Interviewer: How does a binder hold a site that mixes arginines and an aspartate with exposed loop backbone and nonpolar patches? That is the problem posed by this bacterial DUF2256 and DUF3253 domain-containing protein.

The target sequence is: MTPEPKTCRSCGREITWRKKWERNWDEVAYCSAACRSHKISATDRKLEEAIRSLLAARAATSTICPSDAARAVSPDDWRELMEPARRAARRMVDAGEVDITQGGSVVDPSRAKGPIRIRRRP

The starting 91-residue minibinder is: MSLEELLEKVAKILQDNKEEIKKAMKGVPNIRFQVELEPDYVKVRIVKPPKNEEVADVSVFEGRPQVDAEMNILSKKEREALRKLAEKLLQ

Computed backbone of the complex, before any changes:
């Protein structure tokens, strides 16, 4: 029986067990060397808080775009924060705080392609 | 198409359709458009000042137009107007 998937601490995407991790799966926290070297920064924390704050100011069924959080943190450089904001949203899905939706339907954060929205999980 | 040409096309489409969309969007007379160009999609957000809360967006991803909006906030006519905008972005 293979272990259950776990979530990358950096990008928030799913890590599926592989044989190369047979002896150290409990210690695996990142899906790649790039994610392992990408430490969670103060900006990443600000993006998480921005998502949390923006959603808290809205009805439970309301959504935001990653750019809403990016613009809240850095209005002049928001485009550079788009991928960090998407990563923050995925980590928050894992934490049980939000869902990621497309066209009003909850989607798998690890498989979703294209524009997403973020909704507070009750 | 170059990034500059795409931006000019999107800007012209938005300018040509802004008043029609404003008339179709009840209660949001001062909407603004925010264009988001990403490597794999283009999205036009329709927001209301001063907080720039999104009322709806239209996007093109993998050659397919999409309209997204807050649940039950848009009438059928409002959604159709946005769908037509999304279709123009596809061209």
């Amino acid at each position: 029986m293979t272990p259950e998937p776990k979530t990358c601490r950096s990008c928030g995407r799913e890590i599926t067990w592989r044989k190369k991790w047979e002896r150290n799966w409990d210690e695996v926290a990142y899906c790649s060397a790039a994610c392992r070297s990408h430490k969670i920064s103060a900006t990443d924390r600000k993006l998480e808080e921005a998502i949390r704050s923006l959603l808290a100011a809205r009805a439970a069924t309301s959504t935001i775009c990653p750019s809403d959080a990016a613009r809240a943190v850095s209005p002049d450089d928001w485009r550079e924060l788009m991928e960090p904001a998407r990563r923050a949203a995925r980590r928050m899905v894992d934490a049980g705080e939000v869902d990621i939706t497309q066209g009003g339907s909850v989607v798998d954060p690890s498989r979703a392609k294209g524009p997403i929205r973020i909704r507070r999980r009750p | 198409m170059s990034l500059e040409e795409l931006l000019e096309k999107v800007a012209k489409i938005l300018q040509d359709n802004k008043e029609e969309i404003k008339k179709a969007m009840k209660g949001v007379p001062n909407i603004r458009f925010q264009v988001e160009l990403e490597p794999d999609y283009v999205k036009v957000r329709i927001v209301k000042p001063p907080k720039n809360e999104e009322v709806a967006d239209v996007s093109v991803f993998e050659g397919r137009p999409q309209v997204d909006a807050e649940m039950n906030i848009l009438s059928k006519k409002e959604r159709e107007a946005l769908r037509k905008l999304a279709e123009k972005l596809l061209q």

Designer: It has to match charge, hydrogen bonding and shape together. Every structure and outcome we discuss is computed, and none comes from an assay.

Interviewer: After swapping Phe61 to Gln in its third strand, how well does the binder bind?

Designer: Probably far less well. Phe61 lies against target Lys113, Gly114 and Pro115, and with Gln no reliable complex is predicted. That loop seems to suit a flat ring better than a flexible amide.

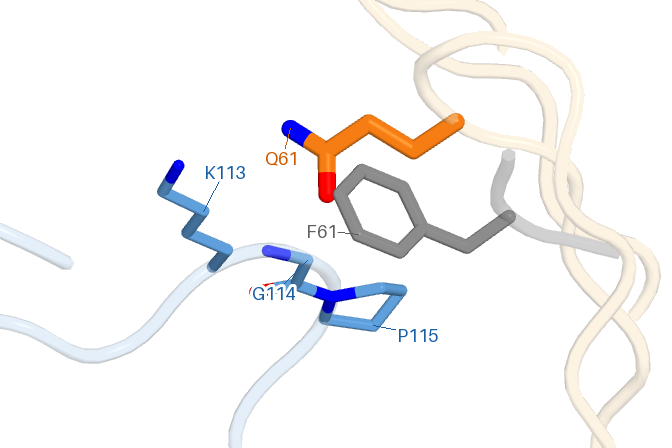
Phe61 to Gln beside target Lys113, Gly114 and Pro115, with the old side chain gray, the new orange and target residues blue. These views use one predicted model apiece and draw its polar contacts as dashes; the discussion ignores those that don't recur across predictions.

Interviewer: Would Arg45 to Trp, in the second strand, be a step backward?

Designer: Yes, a large one, by prediction. Arg45 touches target Cys65, hydrogen-bonds to Ser67 and forms a salt bridge with target Asp68, despite nearby Arg71. The Trp variant has no dependable placement, perhaps through both lost charge and added bulk.

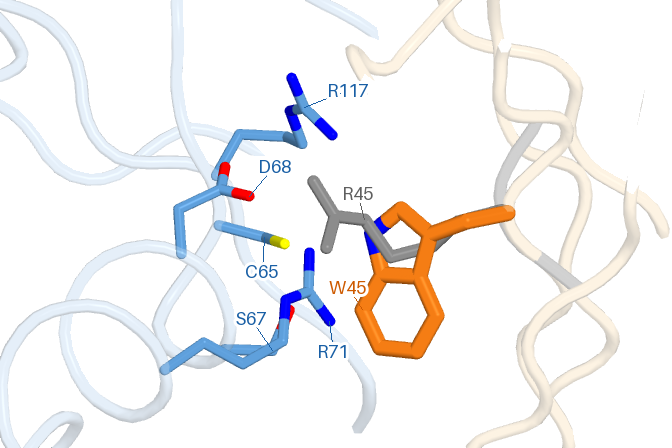
Arg45 to Trp, with target Cys65, Ser67, Asp68 and Arg71.

Interviewer: What would you expect from Leu37 to Ser with Tyr41 to Gln, in the first and second strands?

Designer: Much weaker predicted binding. In the baseline, our best design so far, Leu37's backbone hydrogen-bonds to target Arg79, and Tyr41 covers target Gly114 and Pro115. The variant cannot be placed reliably. Losing the ring may matter, but the swaps are not separated.

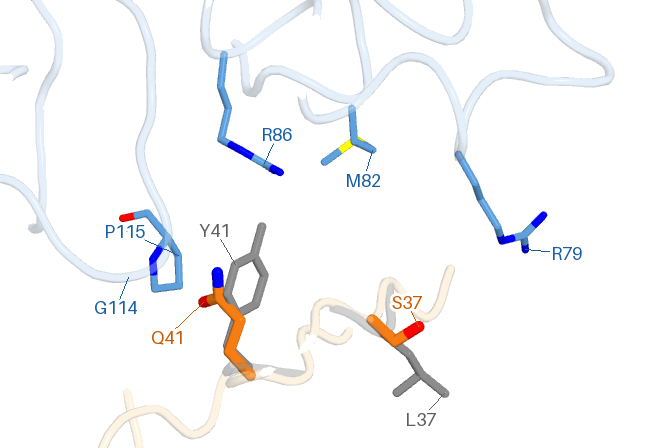
Leu37 to Ser and Tyr41 to Gln, with target Arg79, Gly114 and Pro115.

Interviewer: Does Glu36 to Leu with Glu38 to Asp, both in the first strand, improve or spoil binding?

Designer: It is predicted to spoil it badly. Glu36 engages target Ser67, Arg71 and Trp78, while Glu38 rests on target Met82 and pairs with Arg86. Removing one acid and shortening the other leaves no convincing complex, and either could be responsible.

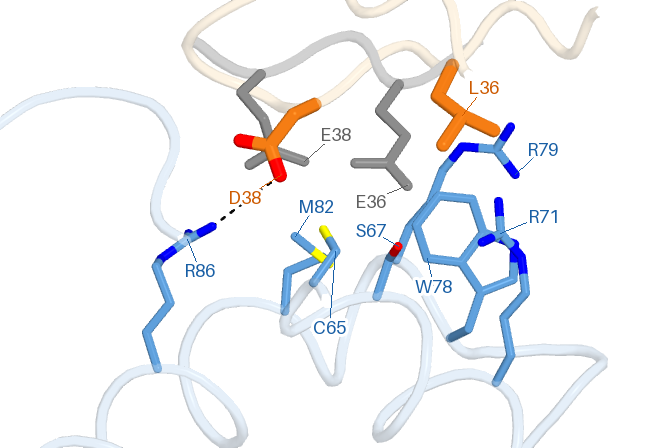
Glu36 to Leu and Glu38 to Asp, with target Ser67, Arg71, Trp78, Met82 and Arg86.

Interviewer: How does Ala81 to Asn, in the second helix, affect complex formation?

Designer: It is predicted to favour it, and this becomes the baseline. Neither residue keeps contact with the target, so there is no direct explanation. Elsewhere, binder Asp68 now meets target Arg117 and binder Asn72 hydrogen-bonds to Ser62, while binder Lys43 leaves Pro115.

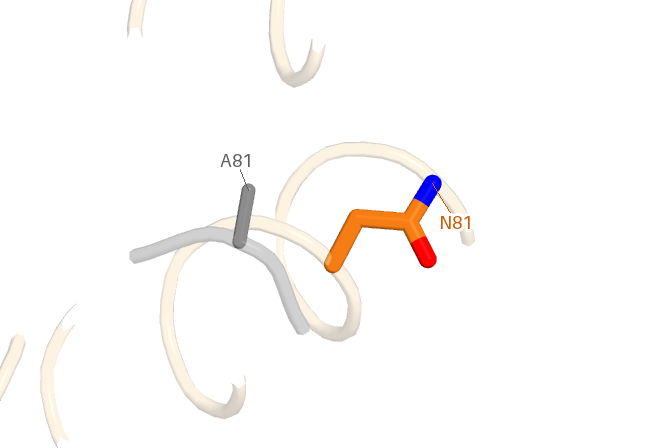
Ala81 to Asn, with the old binder laid onto the new pose and no target residue close enough to draw.

Interviewer: How is binding after Glu54 to Asp in the third strand and Glu70 to Gln in a loop?

Designer: It is predicted to be better, and both swaps carry forward. Asp54 keeps the salt bridge to target Arg117 while, in this model, no longer crowding the negative target Asp68. Gln70 gives up its own bridge to Arg117 but still hydrogen-bonds to the backbone and side chain of target Thr63. Binder Asp68 now pairs with Arg117, so a surplus of acids there may have been relieved.

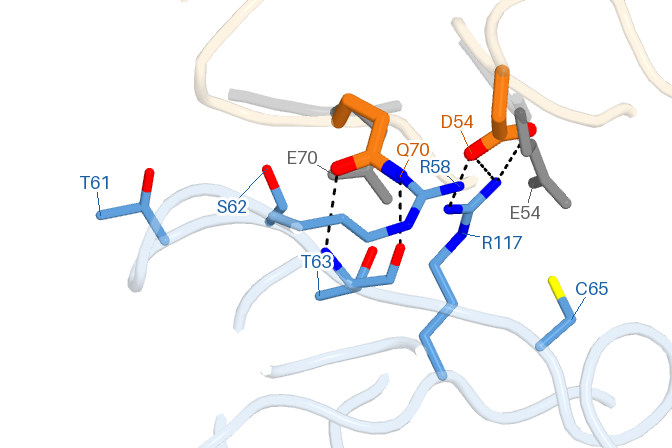
Glu54 to Asp and Glu70 to Gln, with target Ser62, Thr63 and Arg117.

Interviewer: Is Gln70 to Ser a step backward?

Designer: Yes, predicted binding worsens sharply. Ser makes no lasting contact, probably because it is too short to reach target Thr63.

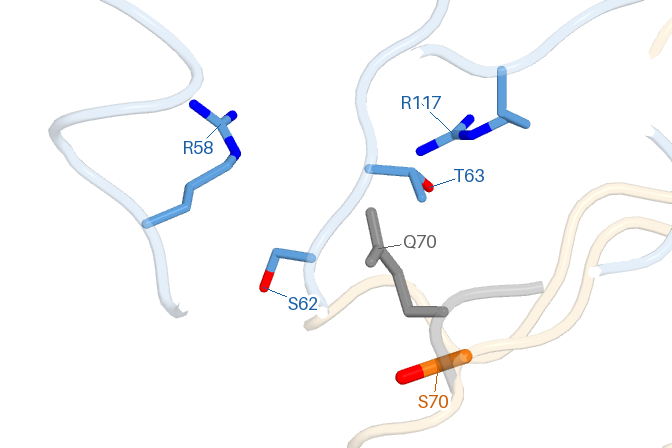
Gln70 to Ser, with target Ser62, Thr63 and Arg117.

Interviewer: What should Glu36 to Asp do to binding strength, if anything?

Designer: Probably nothing, so the baseline stays. The shorter acid stops resting against target Arg71 but keeps that salt bridge and the hydrogen bond to Ser67, which apparently suffices.

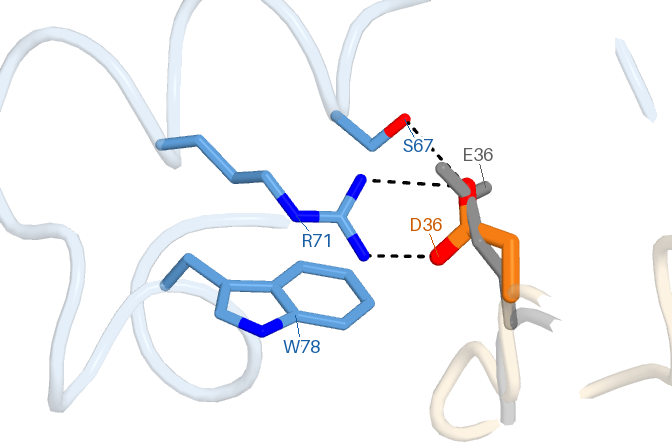
Glu36 to Asp, with target Ser67, Arg71 and Trp78.

Interviewer: Does returning Gln70 to Glu help or harm?

Designer: It is predicted to harm binding greatly. Glu keeps the contacts with target Thr63 and even adds a salt bridge to Arg117, so its own contacts don't explain the drop. Crowding among the binder's acids is one possibility. This round does show that, with Asp54 present, the neutral amide is favoured.

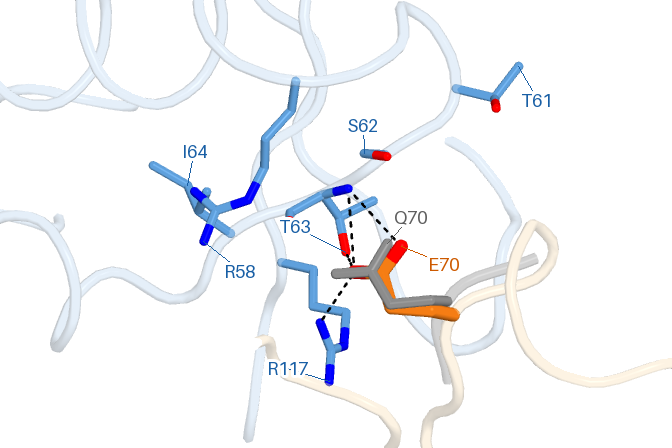
Gln70 to Glu, with target Arg58, Thr63 and Arg117.

Interviewer: What is the outlook for the complex with Phe61 to Tyr?

Designer: It is predicted to form about as readily, and Phe stays. Tyr covers the same target Lys113, Gly114 and Pro115, suggesting that the ring matters and the hydroxyl adds little.

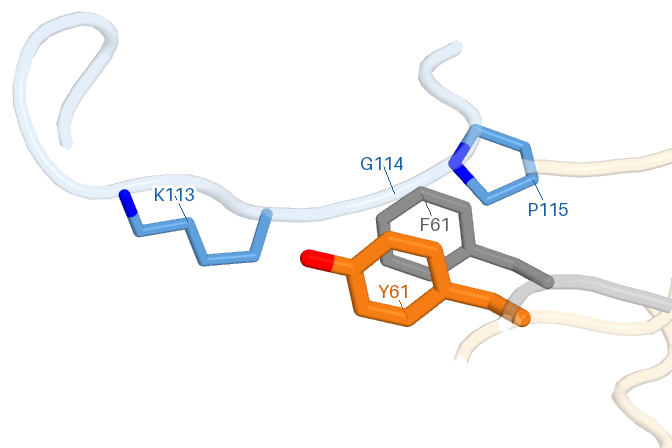
Phe61 to Tyr, with target Lys113, Gly114 and Pro115.

Interviewer: After Gln70 to Leu and Asn72 to His, in the same loop, how well does it bind?

Designer: Probably less well. His72 keeps the hydrogen bond to target Ser62 and nestles against it, while Leu70 leaves Thr63 for Arg117. Leucine's side chain cannot hydrogen-bond, which is a plausible cause, though this round doesn't isolate it.

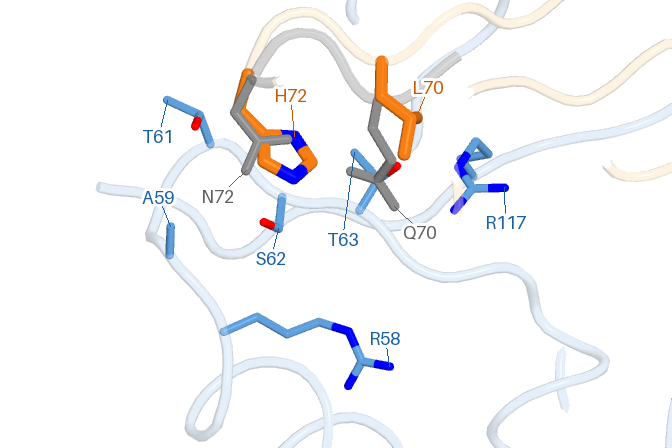
Gln70 to Leu and Asn72 to His, with target Ser62, Thr63 and Arg117.

Interviewer: Would Gln70 to His set the binder back?

Designer: Yes, a long way, in the prediction. His hydrogen-bonds to target Arg117 instead of Thr63. Its ring presumably cannot put polar atoms where the amide does.

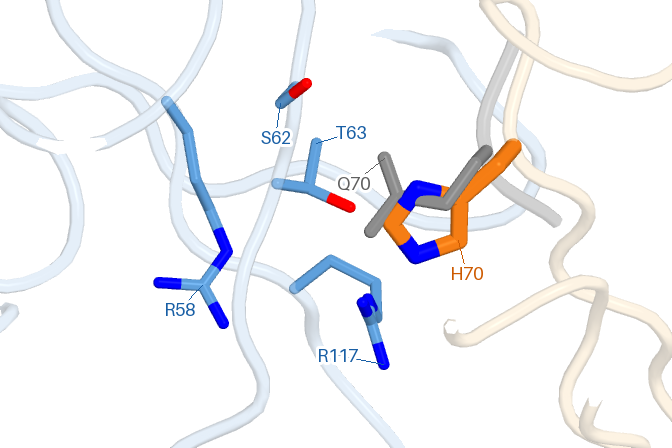
Gln70 to His, with target Ser62, Thr63 and Arg117.

Interviewer: What do you expect of Arg45 to Gly?

Designer: I expect weaker binding. Gly loses the contact with target Cys65 and the salt bridge to target Asp68, and may loosen the strand. Since shrinking and enlarging this residue both hurt, arginine's own interactions probably count.

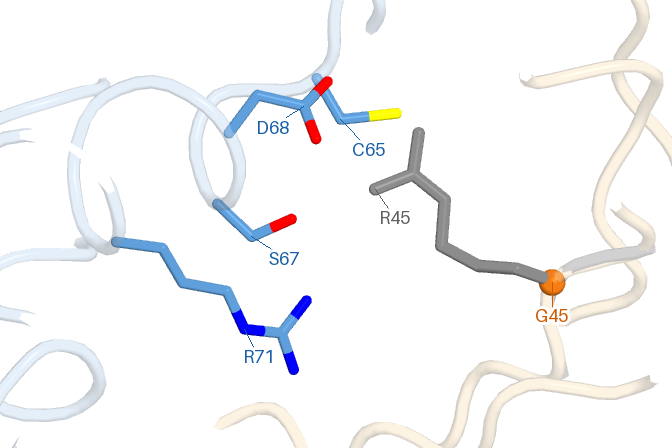
Arg45 to Gly, with target Cys65, Ser67, Asp68 and Arg71.

Interviewer: Does Gln70 to Thr tend to improve or spoil things?

Designer: It spoils predicted binding considerably. Thr touches target Ser62 and hydrogen-bonds to Arg117, but lets go of Thr63. The new contacts seem a poor substitute.

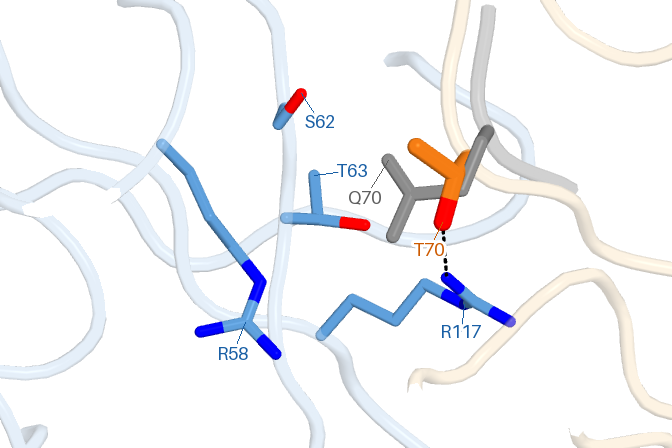
Gln70 to Thr, with target Ser62, Thr63 and Arg117.

Interviewer: What do you predict for Ala69 to Ile, in the fourth strand?

Designer: Complex formation is predicted to be strongly disfavoured. Ala only grazes target Arg117, and Ile makes no lasting contact. Binder Asp68 loses its bridge to Arg117, and the positive binder Lys43 ends up near that arginine, so the bulk may act indirectly.

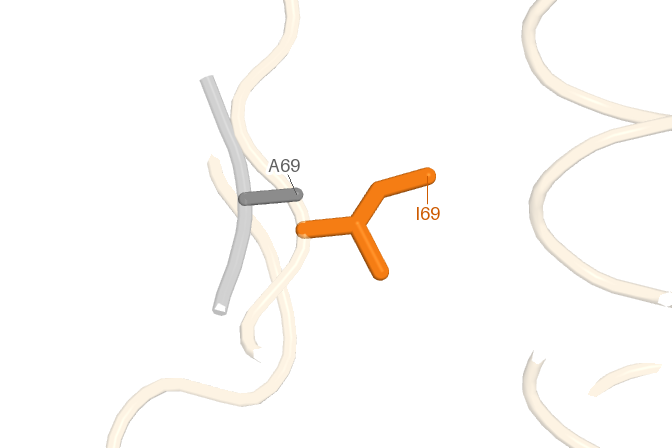
Ala69 to Ile, with no target residue close enough to draw.

Interviewer: How well does it bind after Glu36 to Phe?

Designer: Probably better, and this becomes the baseline. Phe lies against target Arg71, giving up the salt bridge and the hydrogen bond to Ser67. Binder Glu38 and Lys43 now bond to Ser67, and binder Pro39 meets Arg79. Aromatic rings can suit arginine's flat charged group, but the gain may come from the rearranged neighbours.

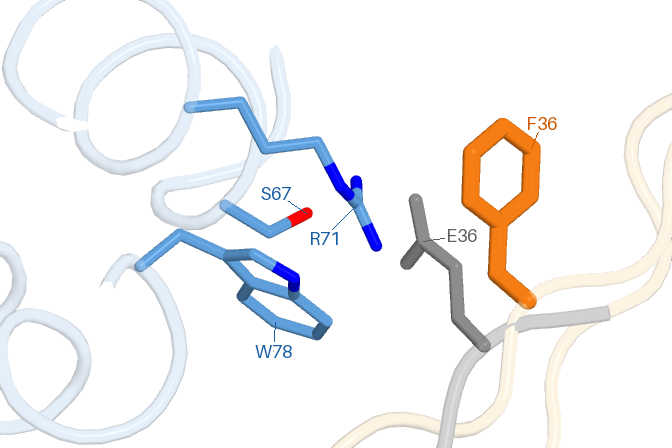
Glu36 to Phe, with target Ser67, Arg71 and Trp78.

Interviewer: Would the loop swap Met71 to Thr be a step backward?

Designer: No, the prediction is more like standing still, and Met stays. Met only brushes target Thr61 and Arg119, and Thr brushes Thr61, so little seems to be at stake.

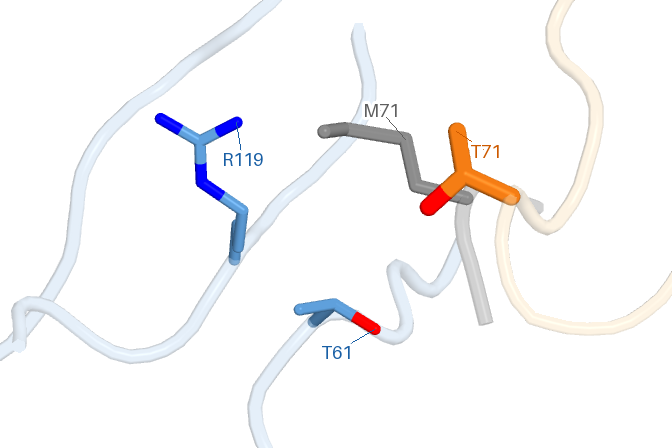
Met71 to Thr, with target Thr61 and Arg119.

Interviewer: What should Arg45 to Lys do, together with Asp68 to Pro in the binder's fourth strand?

Designer: Probably weaken binding greatly. Arg45 pairs with target Asp68, while the binder's own Asp68 hydrogen-bonds to the backbone of target Gly103 and leans on Arg117. No trustworthy complex emerges for the variant. Proline may disrupt the strand, or lysine may lack the reach.

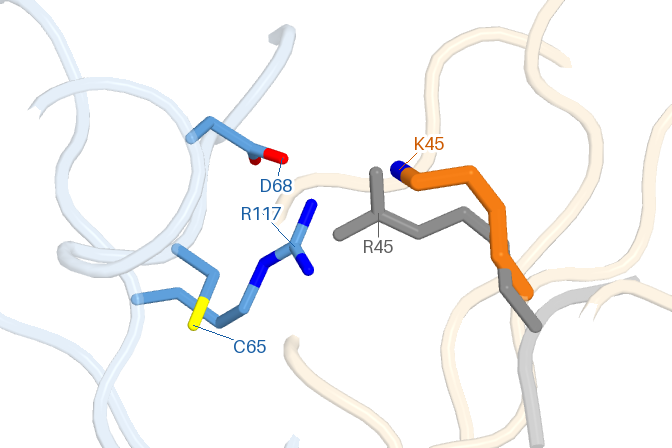
Arg45 to Lys, with the variant laid onto the earlier pose beside target Cys65, Asp68 and Arg117.

Interviewer: Does Phe36 to Val with Phe61 to Tyr improve or spoil binding?

Designer: Neither, by prediction, so the baseline holds. Val only skims target Arg71 and Trp78, and Tyr keeps Gly114 and Pro115 but loses Lys113. Unless the swaps offset each other, binder position 36 doesn't need a ring.

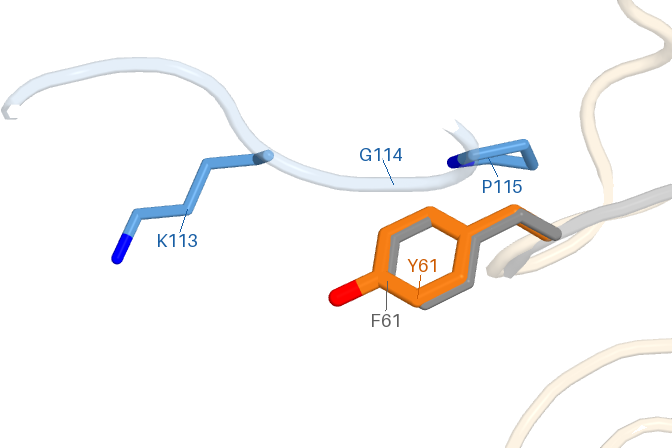
Phe61 to Tyr, beside target Lys113, Gly114 and Pro115.

Interviewer: Which design comes out best overall?

Designer: The one carrying Glu36 to Phe, Glu54 to Asp, Glu70 to Gln and Ala81 to Asn. It is predicted to bind far better than the start, with a confidently modelled interface.

Its sequence is: MSLEELLEKVAKILQDNKEEIKKAMKGVPNIRFQVFLEPDYVKVRIVKPPKNEDVADVSVFEGRPQVDAQMNILSKKERENLRKLAEKLLQ

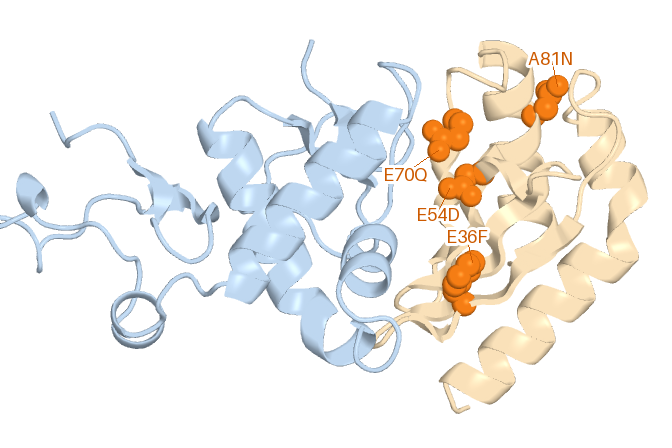
The final complex, with the target pale blue, the binder pale orange and side chains that differ from the start as orange spheres.

Interviewer: So what does this target want from a binder?

Designer: The predictions favour Phe or Tyr at binder position 61, against the target loop around Pro115, with binder Tyr41 alongside. They favour Arg at 45, facing target Asp68, and Gln at 70, a neutral side chain long enough to hydrogen-bond to target Thr63. At 36, Phe beats the acid even beside target Arg71, though Val may serve too. In the final model, binder Glu38 and Asp57 pair with target Arg71 and Arg117 respectively, and binder Asp68 holds the backbone of Gly103.

They argue against losing the ring at 61, Trp or Gly at 45, a bulky Ile at 69, and Ser, Thr, His or Glu at 70. Even at this arginine-rich site, an extra salt bridge is no guarantee of better predicted binding.